Mutating a nanobody against reactive intermediate/imine deaminase

The target is reactive intermediate/imine deaminase.

Target sequence: MEAGNMVFVSGQLGLDPASGEFVPGGIKEQTRKALENLRAVLNAADCALTHVTACTVYLKDLNDFAAMNEVYAEFFNQNPPSRAAVEVARLPKDGIVEISCIAVKEG

Starting nanobody, numbered sequentially along the chain: EVQLVESGGGLVQPGGSLTLSCAASGFTSTFLLMAWYRQAPGKKRELVAYITSGGKTGYMKSVKGRFTISRDNAKNSVYLQMNSLRAEDTAVYYCAAWDAYVRRFYWGQGTLVTVSS

Predicted structure:
């Protein structure tokens, strides 16, 4: 979704895009895959992670925050976007993490 | 129900200044992103400036250096200080906000800014 120069990337799950299956592992592995998927969608919209100004992390369990954040910090390590973290009752496909973002294209 | 209400529009001469304000009601948490858009007659609505809850900002090229966006997270309010106004800035200005929790973008009804001699 775009609104002017603002690109809204829908939430990405820890799914392998070829198979549609969750990658093996827990919160760290699924966070990494979700962020890789997010980066791929951004690249298709002519954006990079550096264009991201805000992210939302949706967690099934907020006790997973620290483990999620270890991986998140690898992708957003310098001048990171503003972030919200939200505990949800249920994620699509019974996932444990979903990450969405807002990016701004140079106009 | 969330409502965004803009204020501060009016008639101003070229080179003048205005401050637009937008207050949210019916909402108790902090919007992840708030923005000002504008729409001139016969043109599409365009992003003017944005500000995130963490204080990151951005501006369209034609207003950078003249306009400053700011916000008060506790009040869920956003402001646009418009300096060195030009005739081309004439438009209806809309407040917008993104609620990450319900994944919904809210719009105000707009406030008219007219820059004319």
């Amino acid at each position: 979704m775009e609104a002017g120069n603002m690109v809204f990337v829908s939430g990405q799950l820890g799914l392998d895009p070829a198979s549609g299956e969750f990658v093996p592992g827990g919160i760290k592995e699924q966070t990494r895959k979700a962020l890789e998927n997010l980066r791929a969608v951004l690249n298709a919209a002519d954006c990079a992670l550096t264009h991201v100004t805000a992210c939302t992390v949706y967690l099934k369990d907020l006790n997973d925050f620290a483990a999620m954040n270890e991986v998140y910090a690898e992708f957003f390590n310098q001048n990171p976007p503003s972030r919200a973290a939200v505990e949800v009752a249920r994620l699509p496909k019974d996932g444990i993490v979903e990450i969405s973002c807002i990016a701004v294209k140079e106009g | 129900e969330v409502q965004l209400v803009e204020s501060g529009g009016g008639l101003v001469q070229p080179g003048g200044s205005l401050t637009l304000s937008c207050a949210a009601s019916g909402f108790t948490s902090t919007f992840l992103l708030m923005a000002w858009y504008r729409q001139a007659p016969g043109k599409k609505r365009e992003l003017v400036a944005y500000i995130t809850s963490g204080g990151k900002t951005g501006y369209m090229k034609s207003v950078k250096g003249r306009f400053t966006i700011s916000r008060d997270n506790a009040k869920n309010s956003v402001y646009l200080q418009m300096n060195s106004l030009r005739a081309e800035d004439t438009a209806v200005y809309y407040c917008a906000a993104w609620d990450a929790y319900v994944r919904r973008f809210y719009w105000g009804q707009g406030t008219l800014v007219t820059v004319s001699s």

Every structure here, and every gain, loss or tie, is computed rather than measured.

1. The binder with L33W/Y50R is predicted to be a far weaker hit than the starting baseline. In the baseline, L33 of CDR1 packs against target M6 and I102, and Y50 of CDR2 against target M6, T53 and V104. The variant cannot be placed reliably on the target. Extra bulk or charge probably suits this largely nonpolar patch poorly, though either mutation could be responsible.

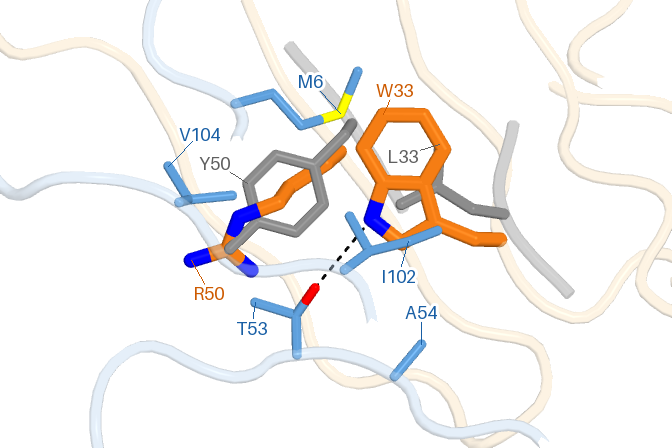
L33W/Y50R near target M6, T53, I102 and V104, with old side chains gray, new ones orange and target residues blue. Here and below, any dashes link polar atoms that lie close in one sampled model; the text follows the consensus of the predictions, so the two can differ.

2. The L32I/G54A variant shows reduced predicted binding and is dropped. Binder L32 in CDR1 rests on target A54, while the backbone of G54 in CDR2 hydrogen-bonds to target S82. No dependable arrangement emerges for the variant. Branching nearer the backbone at 32, or an added methyl at 54, may disturb a close fit.

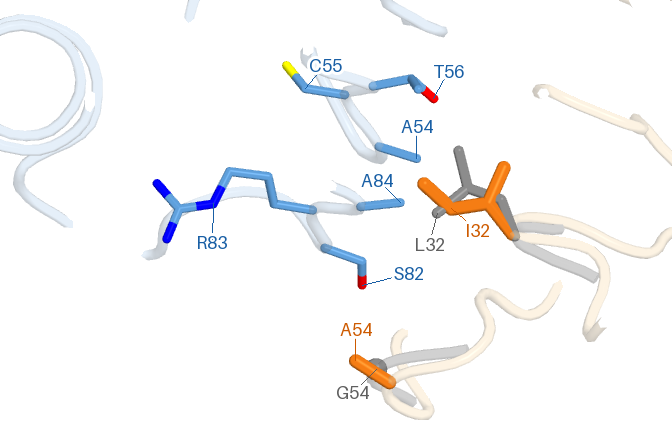
L32I/G54A beside target A54, T56 and S82.

3. Incorporating A100P is predicted to boost affinity, and this variant becomes the baseline. At this CDR3 position, both residues pack against target T56 and make a backbone hydrogen bond to target Y58. The unchanged contacts do not explain the gain, although a larger nonpolar side chain may fill the space better.

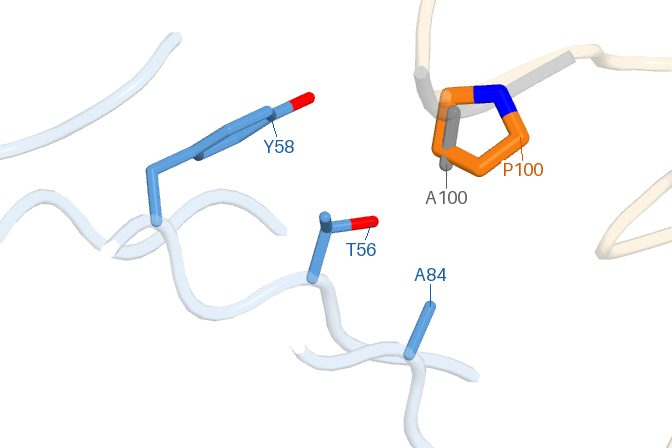
A100P beside target T56, Y58 and A84.

4. R103I against the baseline gives a large predicted advantage to the baseline. R103 in CDR3 lies against target Y58 and forms a salt bridge with target E98. Isoleucine offers neither charge nor side-chain hydrogen bonds, which plausibly explains why the variant finds no convincing position on the target.

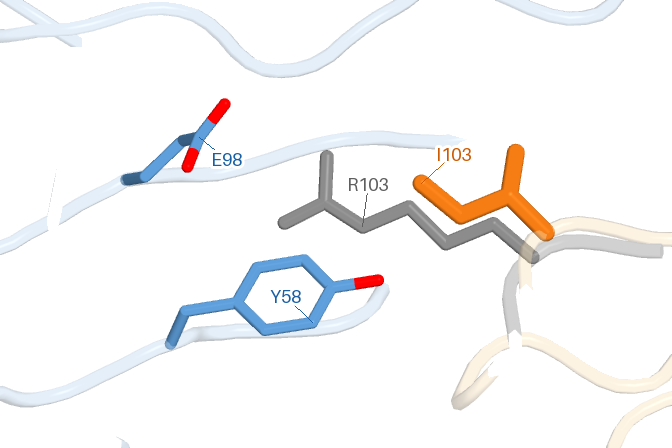
R103I beside target Y58 and E98.

5. R103P is expected to weaken the complex greatly. Proline likewise cannot pair with target E98, and the binding geometry is again uncertain. It may also distort the loop, but the similar result with isoleucine suggests that losing arginine's polar interactions is enough.

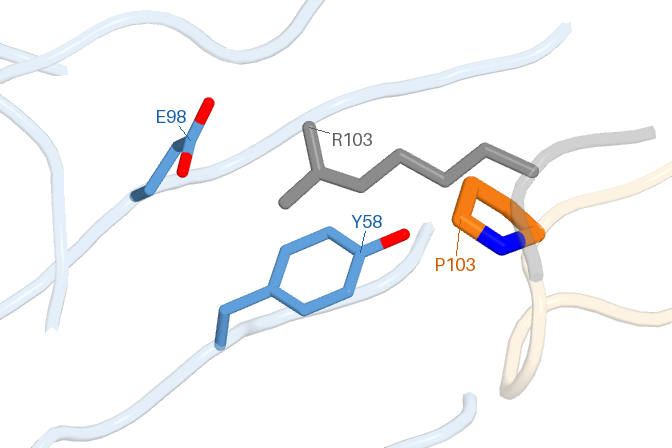
R103P beside target Y58 and E98.

6. The binder with L33N/K56N is modelled as a far weaker hit than the baseline. Binder K56 in CDR2 hydrogen-bonds to target N79 and the P80 backbone, and packs against P81. Asparagine shortens that reach, and at binder position 33 it puts a polar amide where leucine meets target M6 and I102. Either could hurt, and the variant yields no trustworthy structure to inspect.

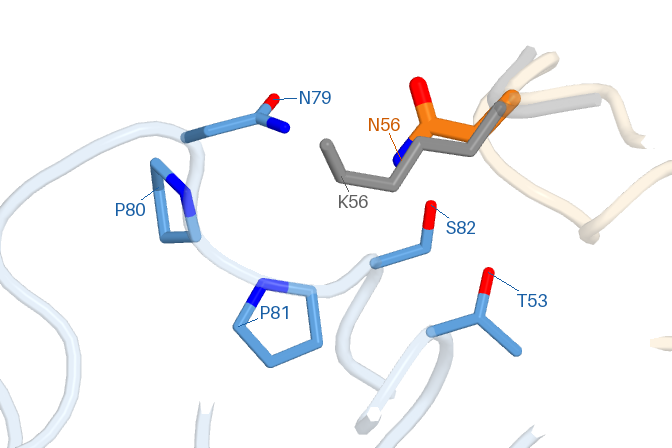
K56N near target N79, P80 and P81, with the variant laid onto the baseline's pose.

7. The P100L variant shows essentially unchanged predicted binding, so proline stays. Leucine keeps the packing against target T56 and the backbone hydrogen bond to target Y58. Since a flexible residue does about as well, proline's earlier benefit may owe more to nonpolar bulk than to rigidity.

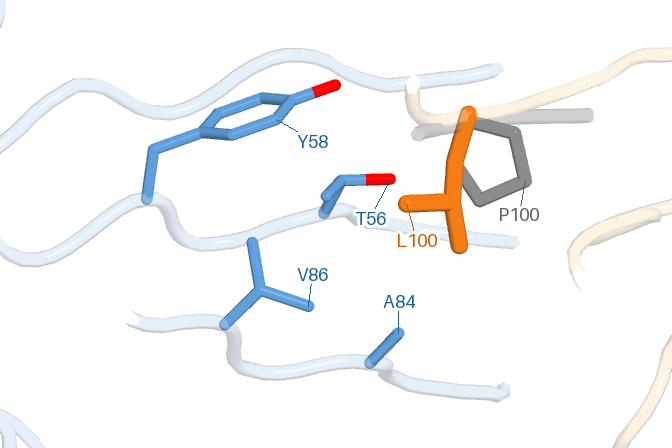
P100L beside target T56, Y58, A84 and V86.

8. Incorporating S29G/W98Y is predicted to raise affinity, and both mutations enter the baseline. Position 29 in CDR1 has no lasting target contact before or after. In CDR3, Y98 packs against target F8 and I102 just as tryptophan does. The smaller ring may fit better, but this step alone cannot apportion the credit.

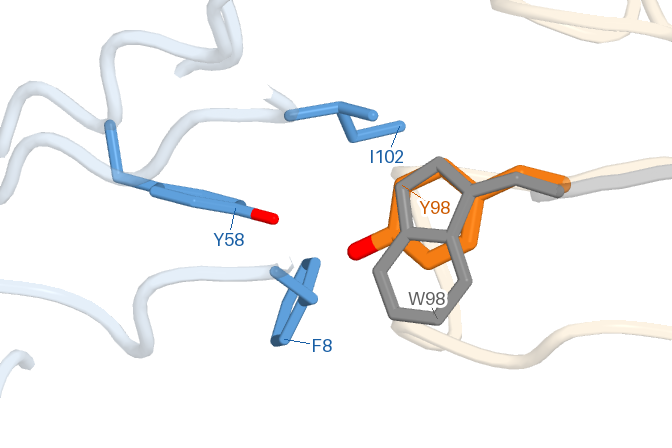
W98Y beside target F8, Y58 and I102.

9. Comparing K56R with the baseline, the computed advantage goes to the baseline. Arginine still packs against target P81 and hydrogen-bonds to the backbone of N79 and P80, but it loses lysine's packing and side-chain hydrogen bond with N79. Charge is conserved, so the shape of the side chain probably matters along this target loop.

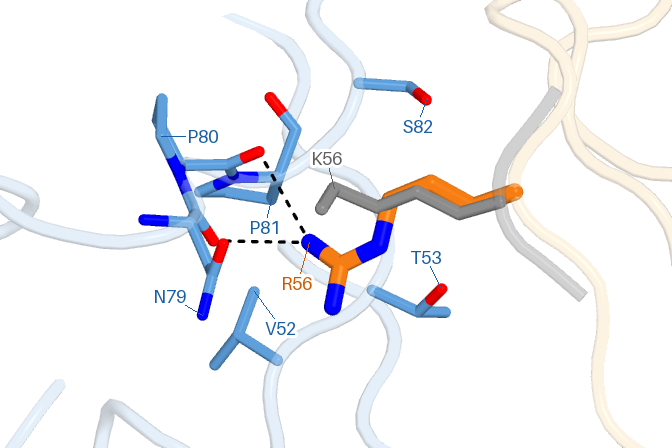
K56R beside target N79, P80 and P81.

10. L32D/F105L is expected to weaken the complex substantially. Binder D32 trades leucine's packing against target A54 and S82 for a hydrogen bond to target T56. Binder T52 also loses its packing against target S82, and binder G54 its hydrogen bond there. In CDR3, position 105 shifts from target M6 to F8, while binder Y50 picks up M6. The loosened hold around S82 is a plausible cause, though neither mutation is tested alone.

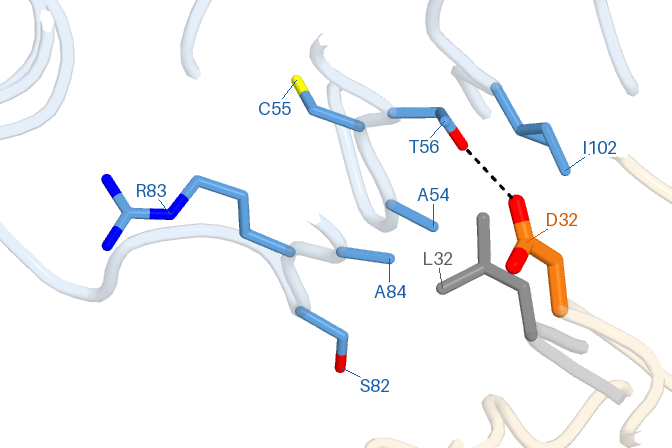
L32D beside target A54, T56 and S82.

11. The binder with Y98W is a weaker predicted hit than the baseline. Both rings contact target F8 and I102, and the variant even adds contacts from binder Y50 to target M6 and from binder F105 to target F8. Contacts therefore do not account for the loss. This reversal does isolate position 98, supporting a contribution from tyrosine in step 8.

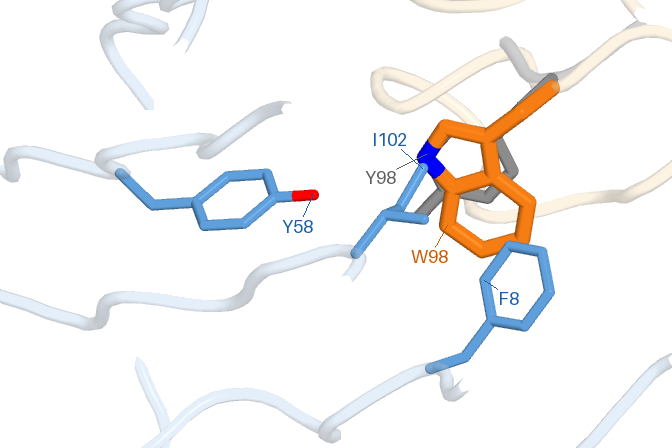
Y98W beside target F8, Y58 and I102.

12. The K56I/R103S variant shows reduced binding in the model. Binder I56 still rests on target P81 but loses the hydrogen bonds to N79 and P80. Binder S103 keeps a hydrogen bond to target Y58 while giving up the packing there and the salt bridge to E98. That surviving polar contact may be why the loss is milder than with isoleucine or proline at 103.

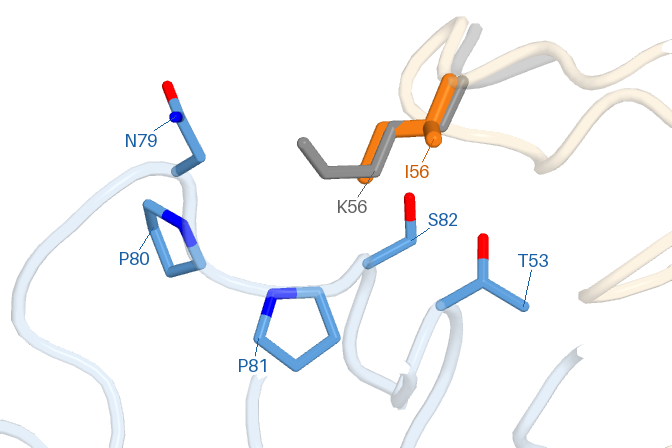
K56I beside target N79, P80 and P81.

13. Incorporating S53D/P100A is predicted to reduce affinity sharply. Position 53 in CDR2 only grazes target S82 in either form, and binder A100 retains proline's contacts. However, binder G54 loses its backbone hydrogen bond to S82, and added packing by binder Y50 and F105 apparently fails to compensate. Undoing step 3 probably costs something, and aspartate may also unsettle CDR2.

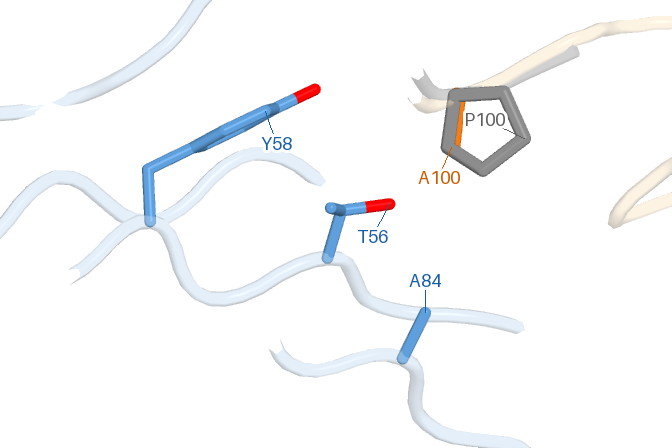
P100A beside target T56, Y58 and A84.

14. G55D/F105K against the baseline gives the predicted advantage to the variant, which becomes the new baseline. In CDR2, G55 brushes target S82, whereas D55 has no consistent contact. Binder position 105 moves from target M6 to F8, and binder Y50 gains contact with M6. Lysine may lay its carbon chain against the F8 ring while keeping its charge in water, but either mutation could supply the gain.

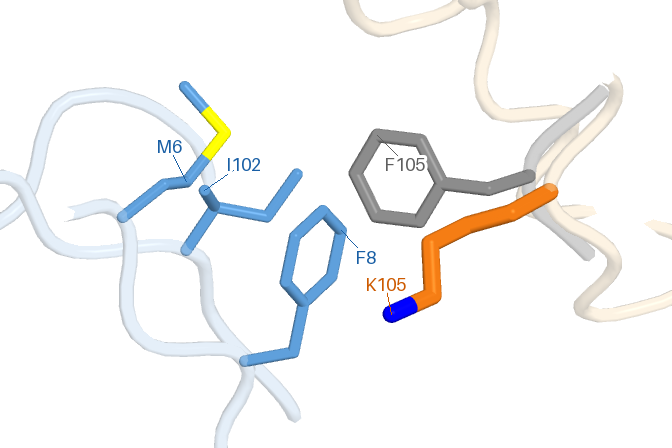
F105K beside target M6, F8 and I102.

15. Y50L/Y59I is expected to weaken the complex severely. Binder Y50 spans target A3, M6, T53 and V104, while leucine reaches only M6 and V104. Also in CDR2, Y59 makes backbone-to-backbone hydrogen bonds with target M1 and A3, which vanish with I59. Since those bonds do not use the side chain, their loss suggests a local shift in one of the chains.

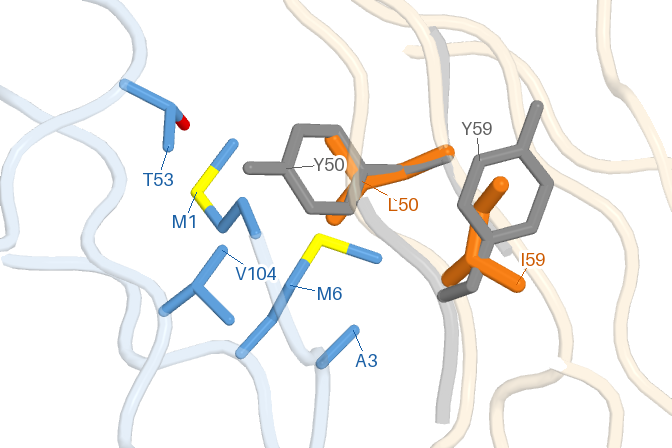
Y50L/Y59I beside target M1, A3, M6, T53 and V104.

16. The binder with T30I/K105F is computed to be a weaker hit than the baseline. Position 30 in CDR1 has no persistent contact either way. Binder F105 gives up lysine's packing against target F8 and only skims target M1, M6 and I102. This agrees with step 14 in pointing toward lysine, although an indirect effect of T30I cannot be excluded.

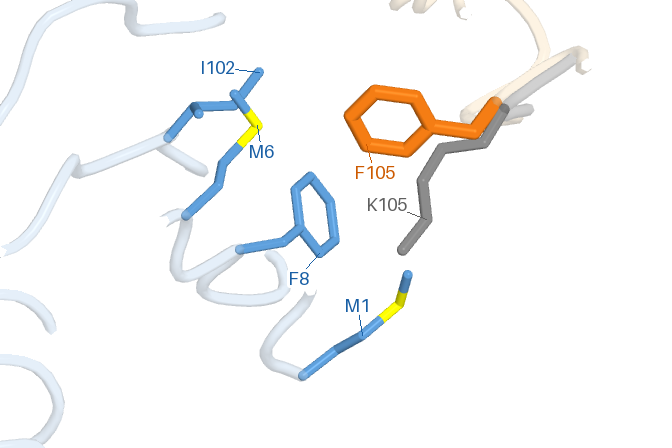
K105F beside target M1, M6, F8 and I102.

The best design comes from step 14 and carries S29G/G55D/W98Y/A100P/F105K. It is predicted to bind far better than the starting nanobody, with moderate confidence in the modelled interface.

Final sequence: EVQLVESGGGLVQPGGSLTLSCAASGFTGTFLLMAWYRQAPGKKRELVAYITSGDKTGYMKSVKGRFTISRDNAKNSVYLQMNSLRAEDTAVYYCAAYDPYVRRKYWGQGTLVTVSS

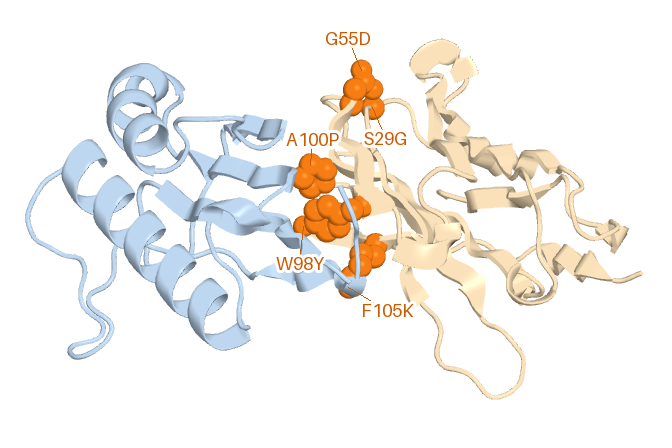
The final complex, with the target pale blue, the binder pale orange and side chains that differ from the start as orange spheres.

The predictions favor a binder that covers the target's strands with well-fitted nonpolar and aromatic side chains: L32 on target A54, L33 on M6 and I102, and Y50 across M6, T53 and V104. In CDR3 they prefer tyrosine to tryptophan at 98, and proline or leucine to alanine at 100. Lysine at 105, against target F8, also looks favorable, although that evidence comes only from paired mutations.

Around this core, the predictions favor specific polar partners: binder R103 for target Y58 and E98, binder K56 for the target's N79 to P81 loop, and backbone hydrogen bonds from binder G54 to target S82 and from binder Y59 to target M1 and A3. They disfavor nonpolar replacements at 103 and even the conservative arginine at 56. More tentatively, they argue against putting charged or polar side chains at 32 and 33, replacing the ring at 50, or loosening CDR2's hold on target S82.